The target is the TrpR-like protein YerC/YecD from Bacillota, possibly a single domain of it, and the binder is a nanobody of 117 residues.

Target sequence: MKELLANRETRQLLEAVLQLHSIDEAAAFFADIGTVAELKSLAQRLEVARLLKSNATYAQIEALTGASTATISRVKRFLQYGAGGYELILPRLPE

Starting nanobody: QVQLQESGGGLVQPGGSLRLSCAASGFTFSDAHMRWYRQAPGEEREFVAFINDDGGFTNYADSVKGRFTISRDNGKNTLYLQMNSLKPEDTAVYFCVAILSPDNVSWGQGTQVTVSS

Computed backbone of the complex, before any changes:
Amino acid sequence: MKELLANRETRQLLEAVLQLHSIDEAAAFFADIGTVAELKSLAQRLEVARLLKSNATYAQIEALTGASTATISRVKRFLQYGAGGYELILPRLPE
Amino acid sequence: QVQLQESGGGLVQPGGSLRLSCAASGFTFSDAHMRWYRQAPGEEREFVAFINDDGGFTNYADSVKGRFTISRDNGKNTLYLQMNSLKPEDTAVYFCVAILSPDNVSWGQGTQVTVSS
Repeated sequence: MKELLANRETRQLLEAVLQLHSIDEAAAFFADIGTVAELKSLAQRLEVARLLKSNATYAQIEALTGASTATISRVKRFLQYGAGGYELILPRLPE
Repeated sequence: QVQLQESGGGLVQPGGSLRLSCAASGFTFSDAHMRWYRQAPGEEREFVAFINDDGGFTNYADSVKGRFTISRDNGKNTLYLQMNSLKPEDTAVYFCVAILSPDNVSWGQGTQVTVSS
């Protein structure tokens, strides 16, 4: 965690994210900086996290998202023992 | 060797308060995110509260929001849980958990909290 924030370029990216104030602005920024595959992977992990918090089974999550069991297990581990980012953001999102 | 020692548990009446402490040694405390978990008899371990490594971000289970406060003193290598307005449903063994990474997690032995009239 501290090593992530010590990198100037990584910190700059995070500060840029904090300046996004609408879905349209976020879509423009991520469309320029990320590939389609990168955005799909990040979006998939977030949906996996949301479904795990709702007590969905691995089979349900695979069916709904297409995520592998390895991906689901990794997201579950970060929900339990990560930096708290999933637990921070998920209740703030529109339903 | 990582060591986490919880203290401050005990018997308290409903509406009362307790302050739990967790003394940490064997690692750089200021590098760890910290959590409290609890486990009631016959139940699985339940998340209670989270605090990040520098104390700038906290999160709580819905069942304890507004009643419990997690804090840390990195100068004393100690994690705290202030528990106010205690209810019988809060009766559990409370565990201190240190997270250096998702693959490097250490658990304390737990301290019993009993809320009963």

The site combines the target's N-terminus, around Met1 and Lys2, with a stretch from Arg74 to Leu88. That stretch is helical through Arg77, Phe78, Leu79, Gln80 and Tyr81, loops through Gly82, Ala83 and Gly84, and is helical again at Glu87 and Leu88. Every substitution is in the nanobody, and numbering runs sequentially along each chain instead of following an antibody scheme. All structures here are predictions, and effects on binding are computed from them, not measured.

The starting design is the initial running best. The first mutant changes Ser101 to Thr in CDR3, where the serine only grazes the target's Tyr81. Predicted binding stays about the same, and the substitution is not kept. Threonine is just as distant from Tyr81, so its extra methyl group probably has nothing to pack against.

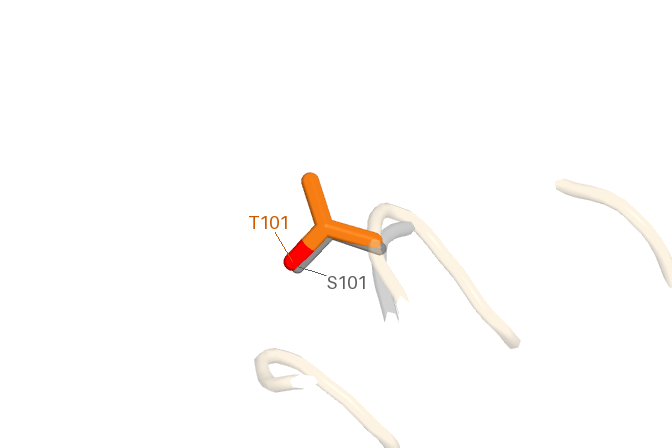
Ser101 to Thr, with no target residue near enough to draw; in the close-ups, old side chains are gray, new ones orange and target residues blue. Throughout, dashed lines are the polar contacts of just the one model drawn; the text follows the consensus of the predictions, so the two can differ.

The next mutant pairs Ser30 to Asp in CDR1 with Pro102 to Val in CDR3. Ser30 brushes the target's Lys2, while Pro102 lies against Phe78 and hydrogen bonds through its backbone to Arg77. The pair is predicted to leave binding essentially unchanged, so the starting design stays. Asp30 forms no salt bridge with Lys2 despite the opposite charges. Val102 keeps the proline's contacts and also reaches Tyr81, with no net benefit in this combination.

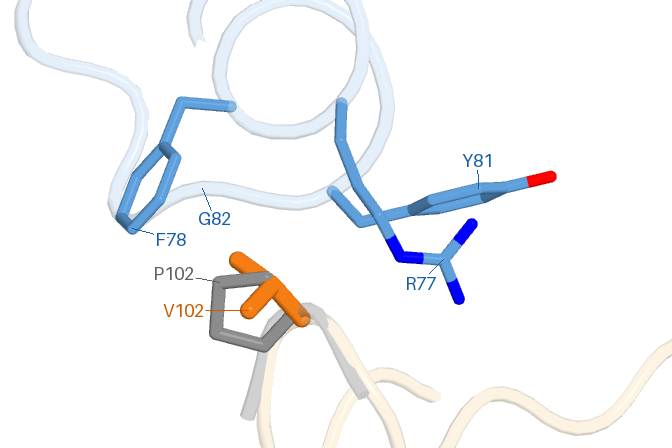
Pro102 to Val, with the target's Arg77, Phe78, Tyr81 and Gly82.

Pro102 to Val returns, now with Phe50 to Leu in CDR2, where the phenyl ring rests on the target's Ala83 and Gly84. This mutant is predicted to strengthen binding greatly and becomes the running best, carrying both substitutions forward. Val102 again adds Tyr81, while Leu50 only skims the loop. Elsewhere, the nanobody's Ser30 gains a hydrogen bond to Lys2, and its Arg35 gains packing on Tyr81 and a hydrogen bond to the Gly82 backbone. A smaller residue at 50 may let the surfaces settle together, though neither substitution is tested alone.

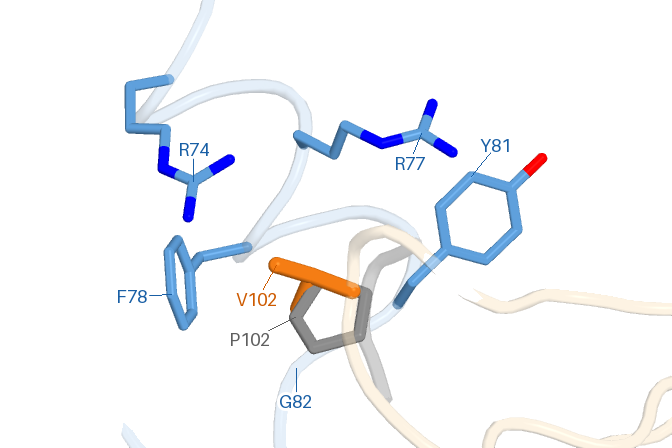
Pro102 to Val, beside the target's Arg74, Arg77, Phe78, Tyr81 and Gly82.

Asp53 to Tyr replaces a CDR2 residue that packs against the target's Lys2 and hydrogen bonds to its backbone. The change is predicted to weaken binding and is dropped. Tyrosine covers Met1 and Lys2 but loses the hydrogen bond, and the nanobody's Asp103 loses a salt bridge to the target's Arg74. A small acidic group seems to suit this positively charged end of the target better than a ring does.

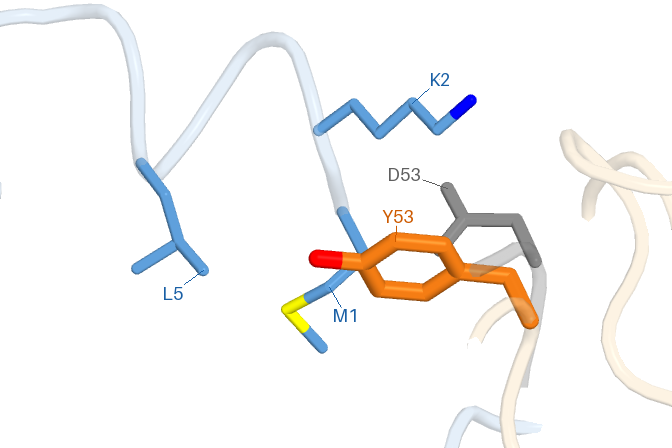
Asp53 to Tyr, with the target's Met1, Lys2 and Leu5.

Val102 to Tyr alters the CDR3 residue that sits against the target's Phe78 and Tyr81 and makes a backbone hydrogen bond to Arg77. Predicted binding weakens sharply, and valine stays. The mutant cannot be placed reliably on the target, so its contacts are unknown. Space that accommodates valine or proline may be too tight for tyrosine.

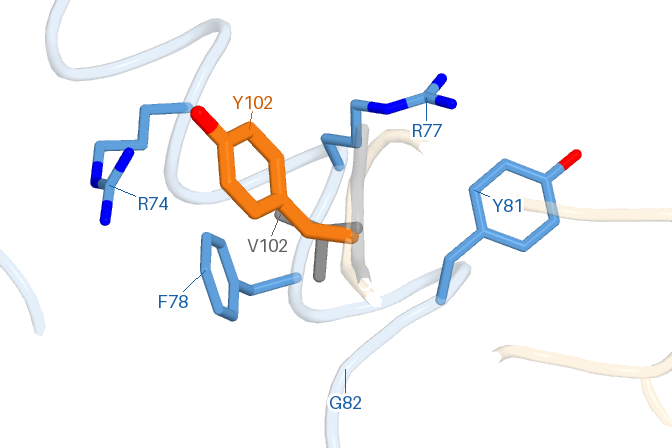
Val102 to Tyr, among the target's Arg74, Arg77, Phe78, Tyr81 and Gly82.

Also in CDR3, Ile99 to Leu swaps one isomer for another at a position that packs on the target's Tyr81. The swap is predicted to weaken binding severely and is discarded. No dependable arrangement of the complex emerges. Since the two side chains are equally large and nonpolar, shape probably matters: isoleucine branches next to the backbone, leucine one carbon farther out.

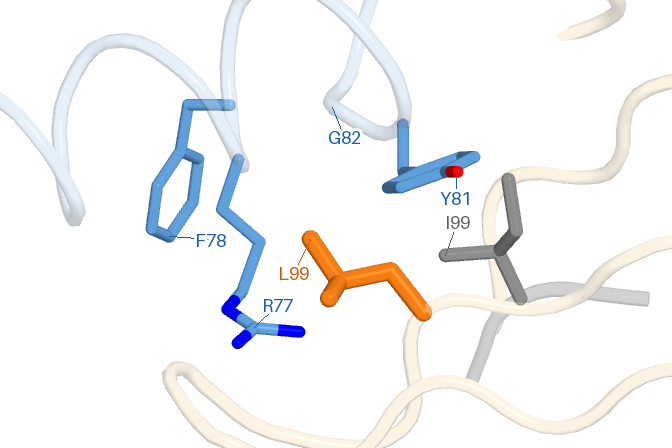
Ile99 to Leu, with the target's Arg77, Phe78, Tyr81 and Gly82.

Leu100 to Phe comes together with Val102 to Pro. Leu100 has no consistent contact with the target, whereas Val102 engages Arg77, Phe78 and Tyr81. The prediction is weaker binding, and neither is adopted. Phe100 finds no steady partner, and Pro102 touches the same residues as valine but lacks the backbone hydrogen bond. The nanobody's Leu50 and Asn59 now reach the target's Glu87, while Arg35 loses its packing on Tyr81, Asp53 its packing on Lys2, and Asp103 its salt bridge to Arg74. This suggests a shifted binder, and either substitution could be responsible.

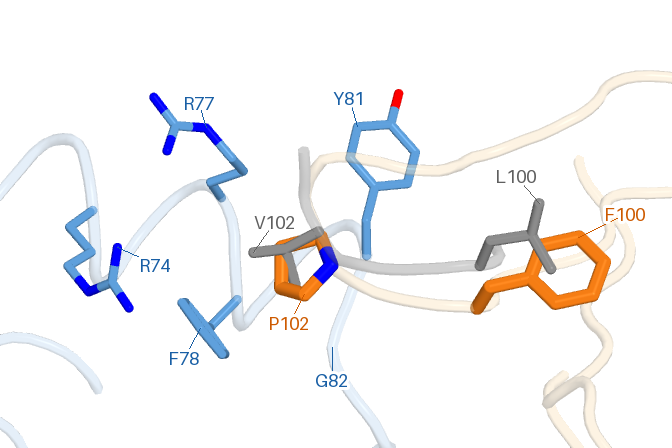
Val102 to Pro and Leu100 to Phe, with the target's Arg74, Arg77, Phe78, Tyr81 and Gly82.

The following mutant combines Leu50 to Gln with Val97 to Ile in CDR3. Both old residues make only glancing contact with the target, Leu50 at Ala83 and Gly84 and Val97 at Tyr81. Together the changes are predicted to weaken binding greatly, so the running best holds. Gln50 hydrogen bonds to the Ala83 backbone, and Ile97 makes no lasting contact. The new bond may not repay the cost of taking a polar group out of water, but the contacts alone do not explain so large a loss.

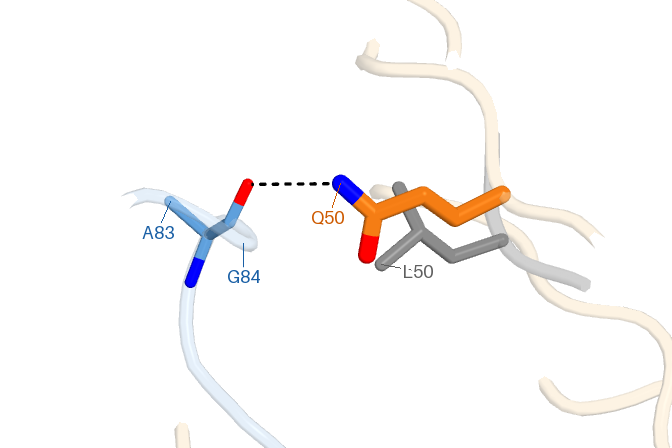
Leu50 to Gln, next to the target's Ala83 and Gly84.

Asp31 to Gly in CDR1 is paired with Leu50 to Lys. Asp31 forms a salt bridge with the target's Lys2, and Leu50 lies at the edge of the Ala83 loop. Binding is predicted to weaken steeply, and the mutant is set aside. Lys50 makes a salt bridge to the target's Glu87, but Gly31 offers Lys2 nothing. The nanobody's Ser30 also loses its hydrogen bonds to Lys2, and Arg35 its bond to the Leu79 backbone. The new charge pair apparently cannot offset these losses, though the share due to each substitution is unknown.

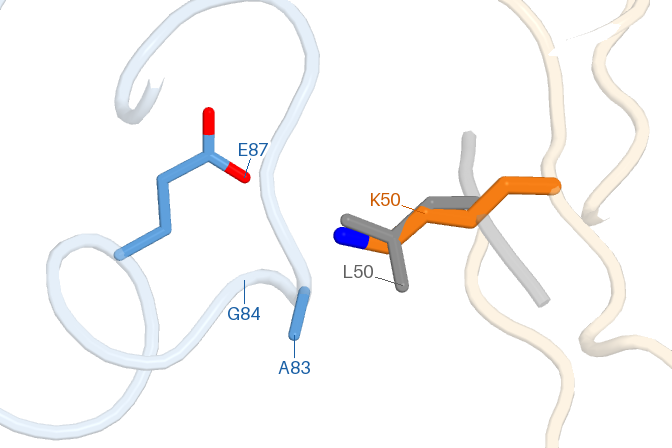
Leu50 to Lys, with the target's Ala83, Gly84 and Glu87.

Phe57 to Thr removes a CDR2 ring that lies on the target's Gly84 and Leu88. There is little change in predicted binding, and the running best keeps phenylalanine. Threonine gives up that packing and merely brushes Ala83, which suggests that this edge of the interface contributes little.

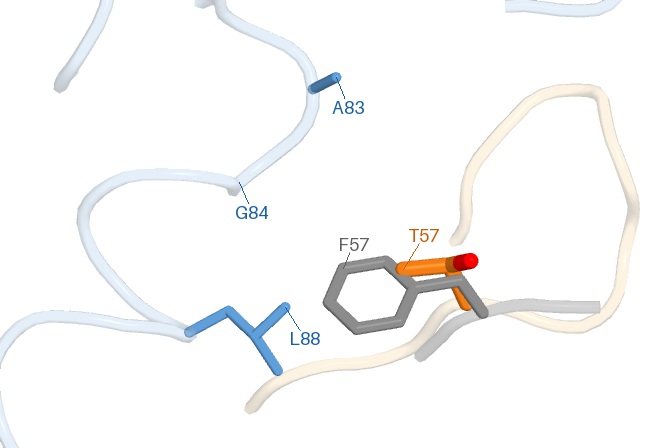
Phe57 to Thr, with the target's Ala83, Gly84 and Leu88.

Another mutant joins Asp53 to Ser with Val105 to Ile in CDR3. Asp53 holds the target's Lys2 through packing and a bond to its backbone, and Val105 leans on Tyr81. This combination is predicted to weaken binding substantially and goes no further. Ile105 still packs on Tyr81, but Ser53 hardly reaches Lys2, and the nanobody's Ser30 loses a hydrogen bond to that lysine. A looser hold on Lys2 would agree with the Tyr53 result, although crowding by Ile105 could contribute too.

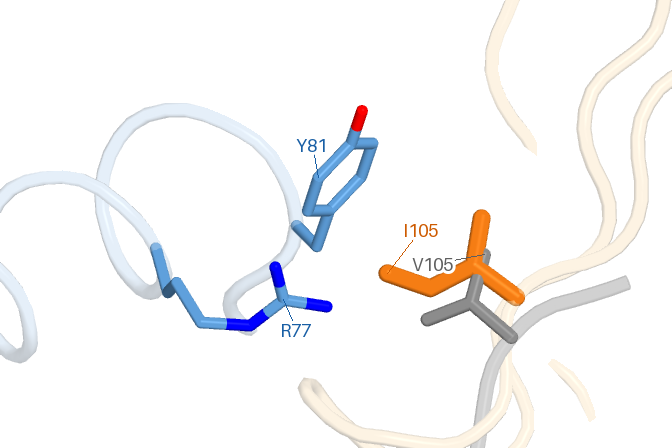
Val105 to Ile, beside the target's Arg77 and Tyr81.

In CDR1, His33 to Met accompanies Arg35 to Val. His33 packs on the target's Met1 and Ala83, while Arg35 lies against Tyr81 and hydrogen bonds to the backbone of Leu79, Gln80 and Gly82. A much weaker interaction is predicted, and both original residues remain. The mutant has no trustworthy docked position. Valine cannot supply arginine's hydrogen bonds, a plausible cause, but the effect of Met33 cannot be separated out.

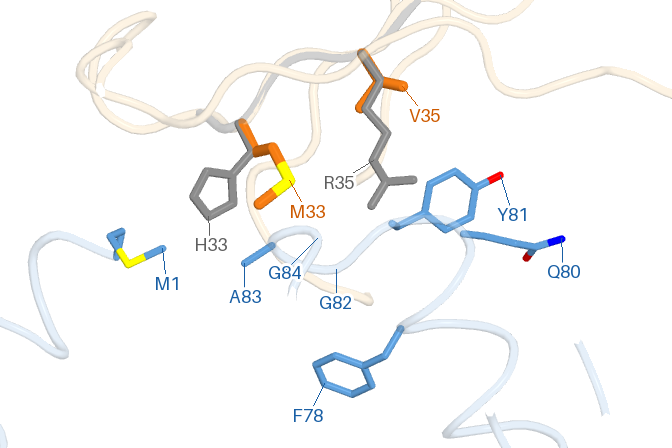
Arg35 to Val and His33 to Met, overlaid on the earlier design's pose, with the target's Met1, Gln80, Tyr81, Gly82 and Ala83.

Asn52 to Val changes a CDR2 residue with no stable target contact. It is predicted to strengthen binding, and this mutant becomes the running best, adding Val52 to Leu50 and Val102. Valine packs on the target's Met1 and Ala83. Around it, the nanobody's Leu50 now packs on Ala83, Asp53 gains a hydrogen bond to the Met1 backbone, and Asp54 settles against Lys2. A compact nonpolar side chain probably fits between methionine and alanine better than an amide, drawing CDR2 closer.

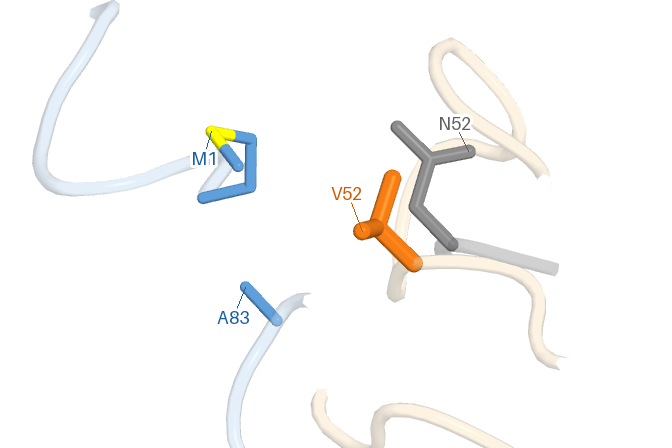
Asn52 to Val, with the target's Met1 and Ala83.

Arg35 to Ile is made alone, at the residue that packs on the target's Tyr81 and bonds to the backbone from Leu79 to Gly82. It is predicted to weaken binding drastically and is rejected. As with the Val35 mutant, the complex cannot be modelled with confidence. The target's helix ends here, where backbone carbonyls typically lack partners, and arginine's long reach and hydrogen bond donors probably serve them as a short hydrocarbon cannot.

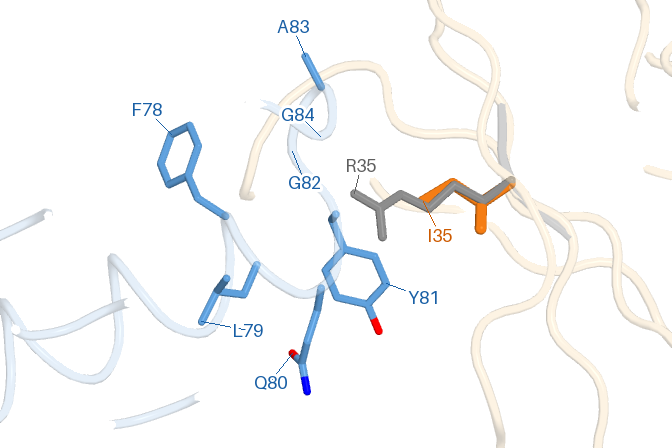
Arg35 to Ile, overlaid on the earlier design's pose, with the target's Leu79, Gln80, Tyr81 and Gly82.

Asp54 to Ala is combined with Ile99 to Thr, changing residues that pack on the target's Lys2 and Tyr81, respectively. Predicted binding weakens, and the running best is unchanged. Ala54 scarcely meets Lys2. Thr99 still packs on Tyr81, and both it and the nanobody's Arg35 gain hydrogen bonds to that residue's backbone. However, Leu50 loses its packing on Ala83, and Asp103 its salt bridge to the target's Arg77. Threonine branches like isoleucine, which may be why a pose survives here and not with Leu99, but the loss cannot be assigned to either substitution.

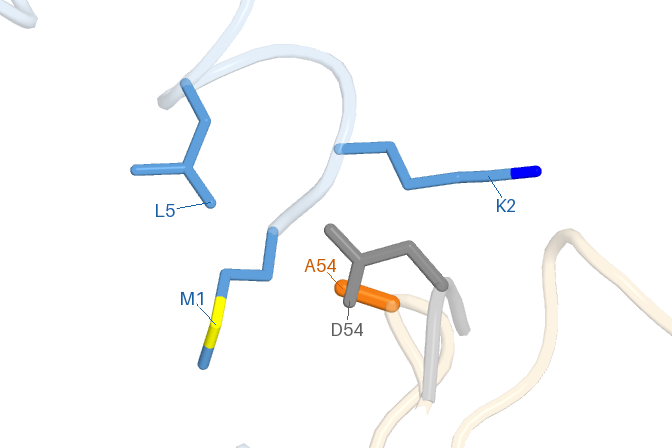
Asp54 to Ala, near the target's Met1, Lys2 and Leu5.

Leu50 to Ile and Val52 to Ala change neighbors in CDR2. Both old residues pack on the target's Ala83, and Val52 also meets Met1. The pair is predicted to weaken binding by a wide margin and is not retained. Ile50 still contacts Ala83, but Ala52 loses steady contact with the target. Alanine is probably too short to fill valine's place, though the different branching at 50 may also matter.

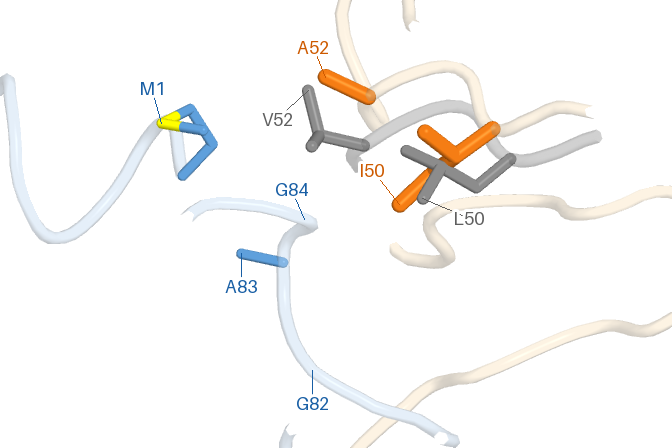
Leu50 to Ile and Val52 to Ala, with the target's Met1, Gly82, Ala83 and Gly84.

The best design overall carries Phe50 to Leu, Asn52 to Val and Pro102 to Val. It is predicted to bind far more strongly than the starting nanobody, and its interface is modelled with confidence.

Final nanobody: QVQLQESGGGLVQPGGSLRLSCAASGFTFSDAHMRWYRQAPGEEREFVALIVDDGGFTNYADSVKGRFTISRDNGKNTLYLQMNSLKPEDTAVYFCVAILSVDNVSWGQGTQVTVSS

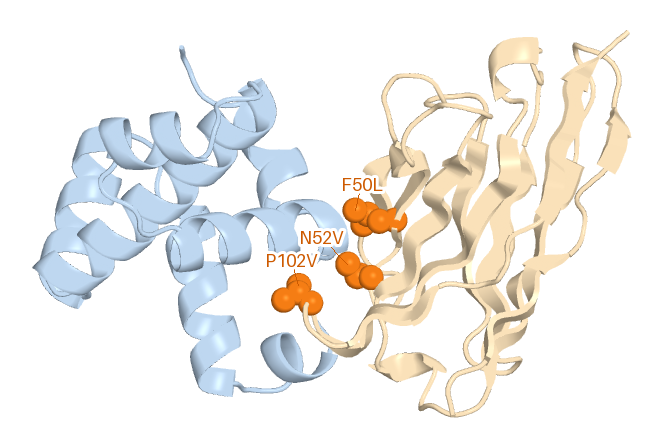
The whole final complex, with the target pale blue, the nanobody pale orange and the side chains that differ from the start as orange spheres.

Against this target, the predictions favor an arginine at binder position 35 to hydrogen bond to the backbone of Leu79, Gln80 and Gly82, with framework Tyr37 also bonding to the Gln80 backbone. The target's Tyr81 is best met by nonpolar packing from Ile99, Val102, Val105 and Trp107, with isoleucine's shape at 99 and a compact residue at 102. Beside these, the binder's Asp103 pairs with the target's Arg74 and Arg77.

At the target's Met1 and Ala83, the predictions favor valine at 52, supported by His33 and a leucine at 50. Around Lys2 they favor small polar and acidic residues: Ser30, Asp31, Asp53 and Asp54, of which only Asp53 is tested alone. Binder positions 57 and 101 both tolerate threonine. The substitutions to avoid are short nonpolar residues at 35, leucine at 99, and tyrosine at 53 or 102. Polar residues at 50 and alanine at 52 also look unfavorable, though they appear only in paired changes, and a new hydrogen bond or salt bridge does not by itself mean stronger predicted binding.